User: The target is a leucine rich repeat (LRR) protein from the FCB group.

Target sequence: MRNKLLILSCFLSISFWAQNTYVPDDNFEQALIDLGYDNVLDDYVLTSNITNVTSLQISNKGIQDLTGIESFTSLQQLFYIIMY

Starting nanobody, numbered sequentially along the chain: QVQLQESGGGLVQAGGSLRLSCAASGSISSILLMGWYRQAPGKEREQVAGISSDGKIRYADSVKGRFTISRDNDTVYLQMNSLKPEDTAVYYCAALAYDSSSSAVARFYWGQGTQVTVSS

This is the structural model for those sequences.
Amino acid sequence: MRNKLLILSCFLSISFWAQNTYVPDDNFEQALIDLGYDNVLDDYVLTSNITNVTSLQISNKGIQDLTGIESFTSLQQLFYIIMY
Amino acid sequence: QVQLQESGGGLVQAGGSLRLSCAASGSISSILLMGWYRQAPGKEREQVAGISSDGKIRYADSVKGRFTISRDNDTVYLQMNSLKPEDTAVYYCAALAYDSSSSAVARFYWGQGTQVTVSS
């Protein structure tokens, strides 16, 4: 007796396309690489890697342009000081 | 503590306009970024527009040419023109700011949200 008709693996998997966050400051992007959120200096980070980050330490990294921080929508603590 | 208060939401026909405002108050020492985010039912929150302390402005691709962000001191505005049913969502004001209690740690502050409903 062969019964294999289980649940149709219905393709209700949500089709979602990945968004990239533009991070033009190389020091900012390098900090994200060092923290494991990115893997290459290409001015972009995958938004899904950063949208759930709640604490981010980027003080004293020489970052001058925080473009991209707007995608860190779960952020509760940002350690960032402009030293100079 | 920092508080954000949104206003200006409501119901509007497709093609119409709304203007949102958001005022930041409380113990703010500086603001790095202010902006608008939205969340439709069953969807993730997404950025709509942002303006940084150095004056840089960004928009989501879906709203470019229709929405305009502006800022006056601790108040941010969103002019929304040519509204579409897809723009229906709760709109949240957000600010990335230092409060008076810390010069080393900033955080995102969020308003309570204002409903925007665009009928077809």
């Amino acid at each position: 007796m062969r019964n294999k008709l289980l649940i149709l693996s219905c393709f209700l998997s949500i089709s979602f396309w990945a968004q990239n966050t533009y991070v033009p400051d190389d020091n900012f992007e390098q900090a994200l690489i060092d923290l494991g959120y990115d893997n290459v200096l290409d001015d972009y980070v995958l938004t899904s890697n950063i949208t759930n980050v709640t604490s981010l330490q980027i003080s004293n990294k020489g970052i001058q342009d925080l473009t991209g921080i707007e995608s860190f929508t779960s952020l509760q603590q940002l350690f960032y000081i402009i030293m100079y | 503590q920092v508080q954000l208060q949104e206003s200006g939401g409501g119901l509007v026909q497709a093609g119409g306009s709304l203007r949102l405002s958001c005022a930041a108050s409380g113990s703010i020492s500086s603001i790095l970024l202010m902006g608008w985010y939205r969340q439709a039912p069953g969807k993730e929150r997404e950025q709509v527009a942002g303006i940084s302390s150095d004056g840089k402005i960004r928009y989501a691709d879906s709203v470019k040419g229709r929405f305009t962000i502006s800022r006056d001191n601790d108040t941010v505005y969103l002019q929304m023109n040519s509204l579409k049913p897809e723009d229906t969502a709760v709109y949240y004001c957000a600010a990335l700011a230092y409060d008076s209690s810390s010069s080393a740690v900033a955080r995102f502050y969020w308003g309570q949200g204002t409903q925007v409903t665009v009928s077809s």

Reply: All structures and outcomes here are computed predictions, and none is a measurement.

User: The first candidate is K56->P in the binder's CDR2, where the lysine forms a salt bridge with target D65. What happens?

Reply: Predicted affinity is much lower, and the complex cannot be placed reliably. Proline removes the charge and constrains the backbone, and either could be responsible. The starting design remains the reference.

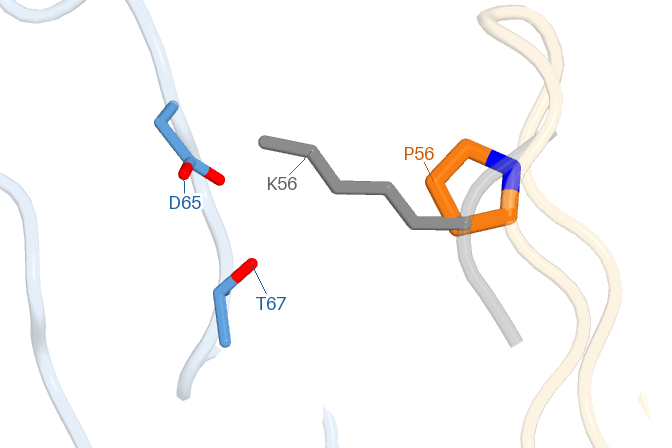
K56->P near target D65 and T67, with the old side chain gray, the new one orange and target residues blue. In every panel, a dashed line is a polar contact in that particular model; the discussion ignores those that don't recur across predictions.

User: What about R107->T + F108->L in CDR3? R107 rests against target Q76, and F108 against target L75.

Reply: The pair is predicted to boost binding and becomes the reference. T107 only grazes Q76, while L108 lies against it and makes a backbone hydrogen bond with it. In the binder's framework, Y37 moves its hydrogen bond from the backbone of target E70 to that of T73. Smaller side chains may let CDR3 settle closer to the target, though neither substitution can be credited alone.

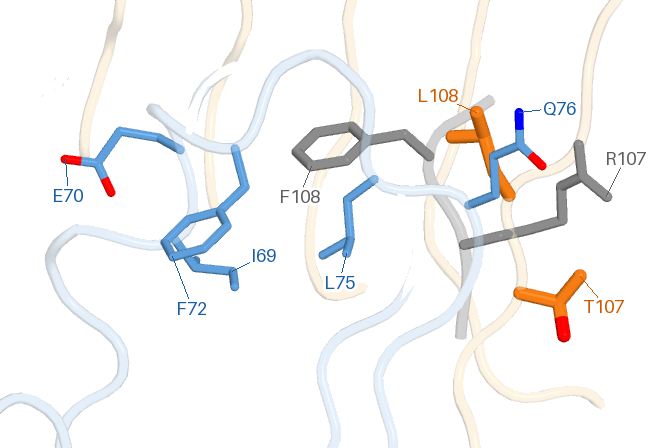
R107->T + F108->L beside target I69, E70, L75 and Q76.

User: Next is R58->I + L108->N. R58 in CDR2 lies across target E70, S71 and T73, and L108 has those contacts with Q76.

Reply: This candidate comes out far behind in the prediction, with no dependable binding geometry. Isoleucine puts a short, greasy side chain against a polar patch, while asparagine gives up leucine's nonpolar surface. Either might be costly.

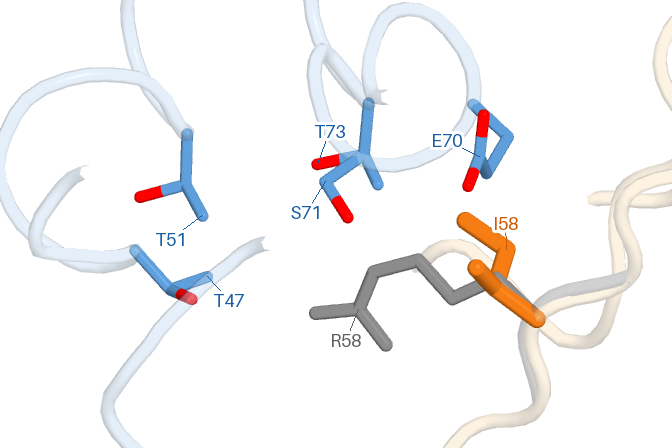
R58->I overlaid on the reference pose, near target E70, S71 and T73.

User: And T107->G alone, given that the threonine only brushes target Q76?

Reply: It is predicted to destabilize the complex severely, leaving the pose uncertain. So faint a contact does not explain that. Glycine may make this part of CDR3 too flexible to hold its neighbors against the target.

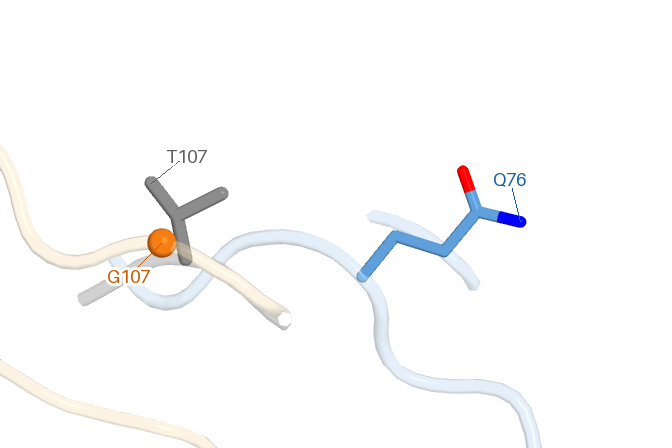
T107->G overlaid on the reference pose, near target Q76.

User: How does L32->I + A104->S + A106->G fare? L32 in CDR1 lightly touches target L66 and L78. In CDR3, A104 and A106 make backbone hydrogen bonds with target Y80 and L78, respectively.

Reply: Predicted affinity is far lower. I32 meets target I69 and L78, and G106 keeps its backbone bond, but S104 loses the one to Y80. Binder S103 also loses its backbone bond to target I82. CDR3 seems to peel away from the target strand, though the responsible substitution is unclear.

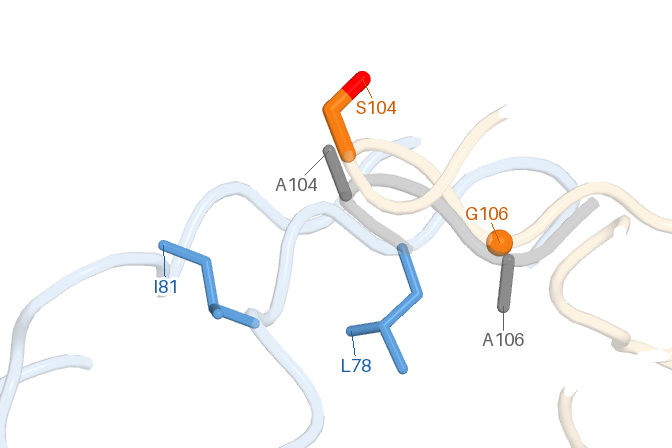
A104->S + A106->G beside target L78 and I81.

User: Consider L32->V + Y98->G + T107->P. L32 and T107 make only their light contacts, while Y98 in CDR3 hydrogen bonds to the backbone of target Y80 and leans on I82.

Reply: Together they are predicted to diminish binding sharply, and no credible pose emerges. Glycine removes the tyrosine's contacts, and proline may distort CDR3. Valine's own effect cannot be separated from theirs.

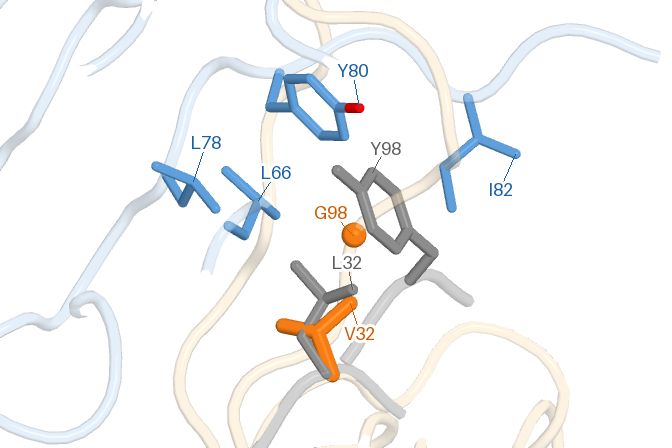
L32->V + Y98->G overlaid on the reference pose, near target L66, L78, Y80 and I82.

User: What does L32->N do by itself, replacing the leucine at the edge of target L66 and L78?

Reply: The candidate falls far behind in the prediction, and its placement is unreliable. Position 32 faces hydrophobic residues, where a polar amide would probably shed water without finding hydrogen bond partners.

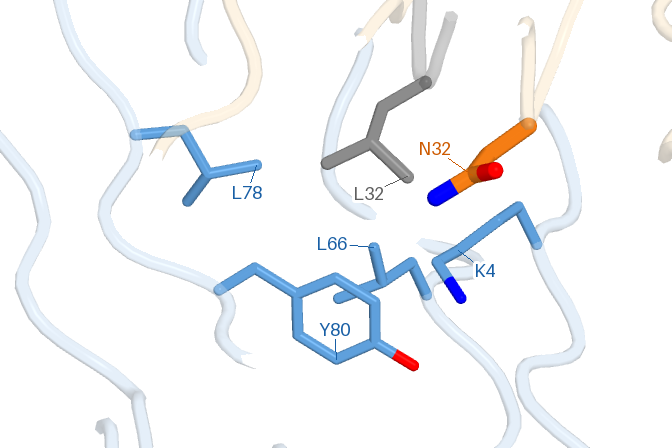
L32->N near target L66, L78 and Y80.

User: Now S103->N in CDR3, where the serine makes a backbone hydrogen bond with target I82?

Reply: Predicted affinity is higher, and this becomes the reference. N103 keeps the backbone bond, while its side chain rests on I82 and also hydrogen bonds to that residue's backbone. The longer amide probably reaches a partner that serine cannot, fastening this stretch of CDR3.

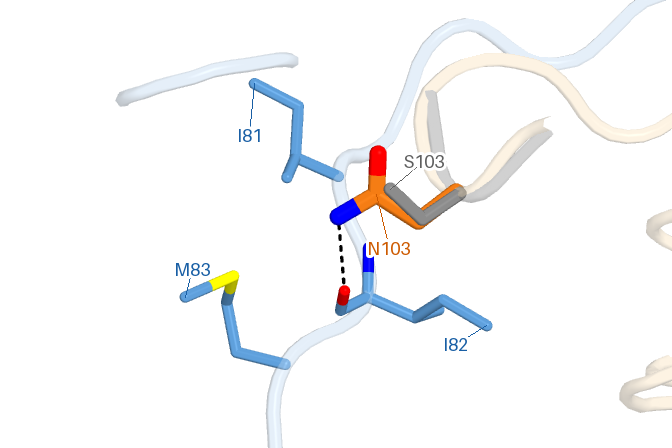
S103->N beside target I81, I82 and M83.

User: Then L32->V + D54->Q + R58->H. In the reference, L32 contacts target L66, D54 in CDR2 sits close to target D65, and R58 lies on target E70 and T73.

Reply: The combination is predicted to stabilize the complex and is carried forward as the reference. V32 nestles against target I69 and L78, and H58 covers E70, S71 and T73. Q54 hydrogen bonds to D65 and to the backbone of L66. Replacing repulsion between like charges with hydrogen bonding is a plausible source of the gain, but no candidate isolates it.

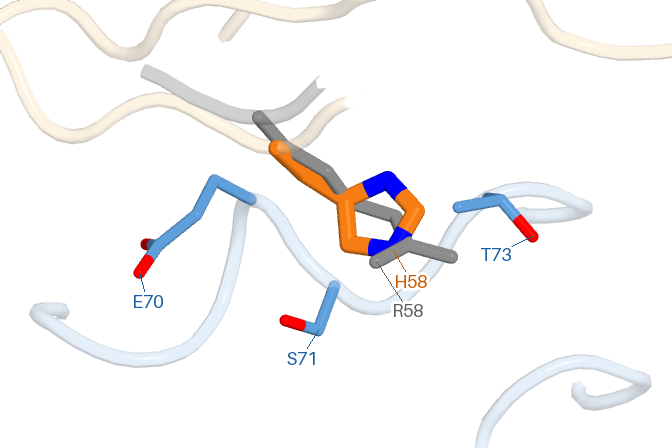
R58->H beside target E70, S71 and T73.

User: What follows from H58->Q + Y98->F? H58 covers that polar patch, and Y98 still engages the target's Y80 backbone and I82.

Reply: They are predicted to diminish binding greatly. Q58 only skims the patch. F98 touches Y80 but lacks the hydroxyl for the hydrogen bond, and binder N103 loses its side-chain contacts with I82. Both sites appear to loosen, so the loss cannot be assigned to one.

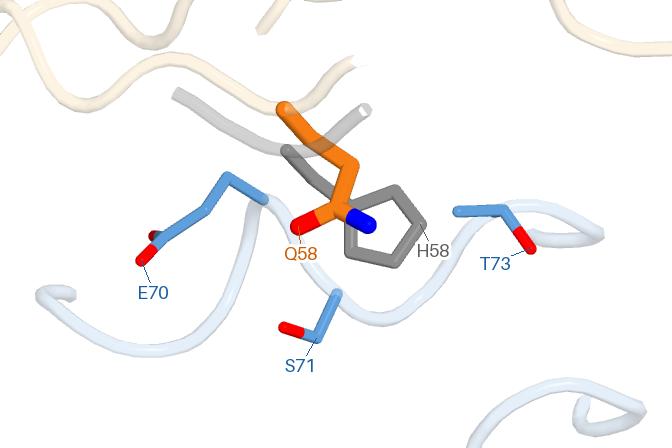
H58->Q beside target E70, S71 and T73.

User: How about A104->R, at the alanine whose backbone pairs with target Y80?

Reply: Predicted affinity is essentially unchanged, so the reference keeps alanine. R104 preserves the backbone bond and adds contact with target I81. The position seems to work mainly through its backbone, with room for a long side chain.

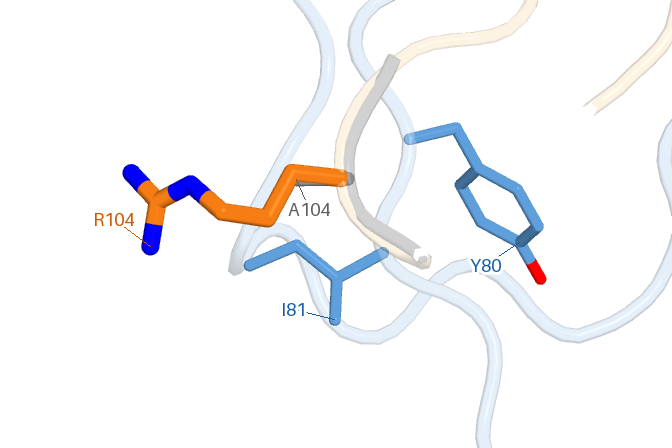
A104->R beside target Y80 and I81.

User: Take S29->I + L33->E + Y98->N. In CDR1, S29 touches and hydrogen bonds to target Y84, and L33 sits against target I69 and E70. Y98 has its contacts with target Y80 and I82.

Reply: The prediction puts this far behind, without a trustworthy pose. E33 would bring a negative charge next to E70, I29 cannot form a side-chain hydrogen bond, and N98 lacks tyrosine's reach. Any of these could contribute.

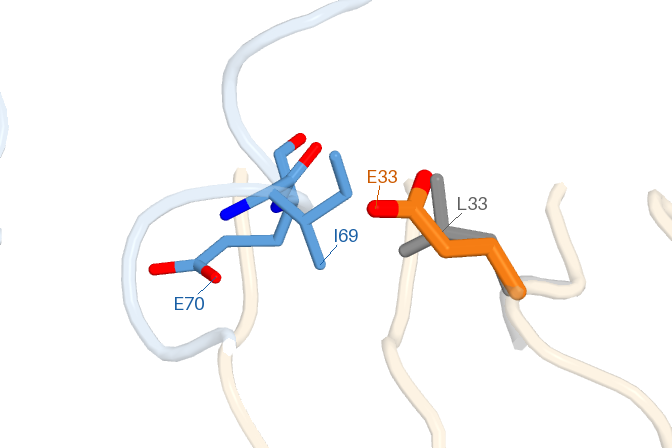
L33->E overlaid on the reference pose, near target I69 and E70.

User: What of S102->L + V105->P in CDR3? The S102 backbone hydrogen bonds to target Y84, and V105 rests on target F79.

Reply: A large destabilization is predicted, and the binder has no clear position. Proline falls between residues 104 and 106, whose backbones pair with the target, and it may disturb that extended shape. Leucine could also play a part.

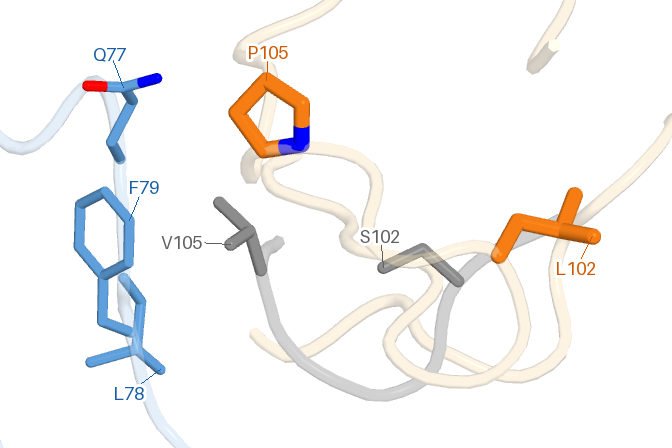
S102->L + V105->P overlaid on the reference pose, near target Q77, L78 and F79.

User: And L96->F + Y98->V? L96 in CDR3 fits against target L75 and L78, and Y98 against target Y80 and I82.

Reply: Predicted affinity drops steeply, and the modelled arrangement is doubtful. Phenylalanine may crowd the target's leucines, while valine offers neither tyrosine's ring nor its hydroxyl.

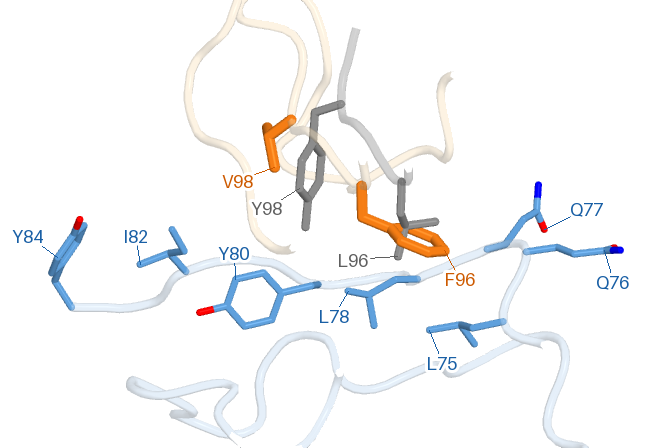
L96->F + Y98->V near target L75, L78, Y80 and I82.

User: Next, S29->Y + Y98->K + A106->W. The old residues hydrogen bond with target Y84, Y80 and L78, respectively.

Reply: This set is predicted to diminish binding heavily, with no convincing pose. The large rings may not fit where serine and alanine sit, and lysine brings a charge near hydrophobic I82. Their separate effects are unknown.

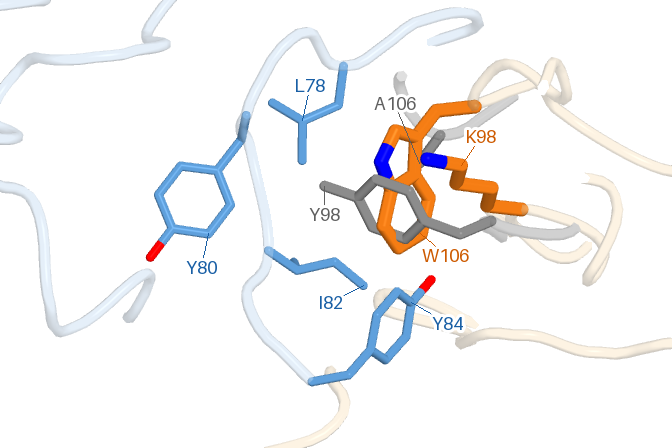
Y98->K + A106->W overlaid on the reference pose, near target L78, Y80, I82 and Y84.

User: What does L33->M do, where the leucine contacts target I69 and E70?

Reply: It comes out about level in the prediction, and leucine stays. M33 touches the same residues, suggesting that another hydrophobic side chain of similar size serves equally well.

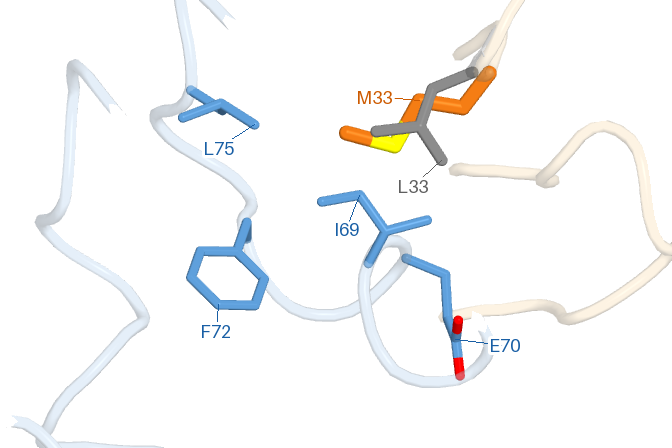
L33->M beside target I69, E70, F72 and L75.

User: How about L96->A + A104->S? L96 sits against target L75 and L78, and A104 pairs with the backbone of target Y80.

Reply: Predicted affinity is much lower, and the pose is unresolved. Alanine probably leaves a gap against the target's leucines. Serine at 104 appears in another losing candidate too, but never alone, so its share is uncertain.

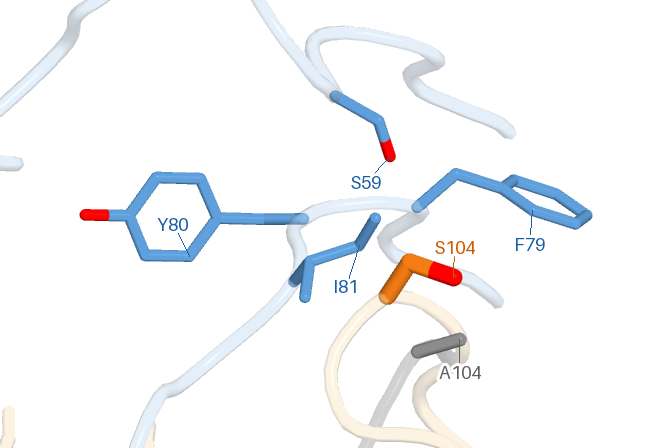
A104->S overlaid on the reference pose, near target F79, Y80 and I81.

User: Which design is best overall?

Reply: It is the reference carrying L32->V + D54->Q + R58->H + S103->N + R107->T + F108->L. It comes out far ahead of the start in the prediction, with a confidently modelled interface.

Final sequence: QVQLQESGGGLVQAGGSLRLSCAASGSISSIVLMGWYRQAPGKEREQVAGISSQGKIHYADSVKGRFTISRDNDTVYLQMNSLKPEDTAVYYCAALAYDSSSNAVATLYWGQGTQVTVSS

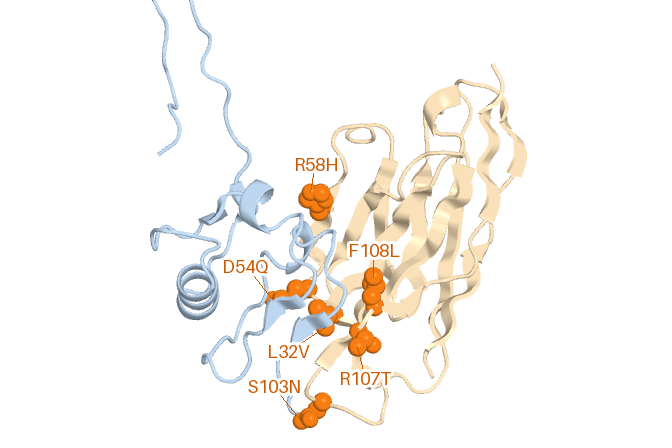
The whole final complex, with the target pale blue, the binder pale orange and side chains that differ from the start as orange spheres.

User: What does this target want from a binder?

Reply: The predictions favor an extended CDR3, with the backbones of binder N103, A104, A106 and L108 pairing with target I82, Y80, L78 and Q76. Asparagine at 103 adds a useful side-chain hydrogen bond, and 104 accepts alanine or arginine.

They also favor medium-sized hydrophobic side chains facing target I69, L75 and L78: valine or leucine at binder position 32, leucine or methionine at 33, and leucine at 96. Around that core, the best design has neutral Q54 by target D65, H58 over target E70, S71 and T73, and Y98 reaching the target's Y80 backbone. Support for those choices, and for L96, comes only from combined substitutions.

The clearest things to avoid are proline at binder position 56, glycine at 107 and asparagine at 32, each strongly disfavored alone. More tentatively, the predictions argue against replacing Y98, putting proline or glycine elsewhere in the paired stretch of CDR3, and placing acidic side chains beside target D65 or E70.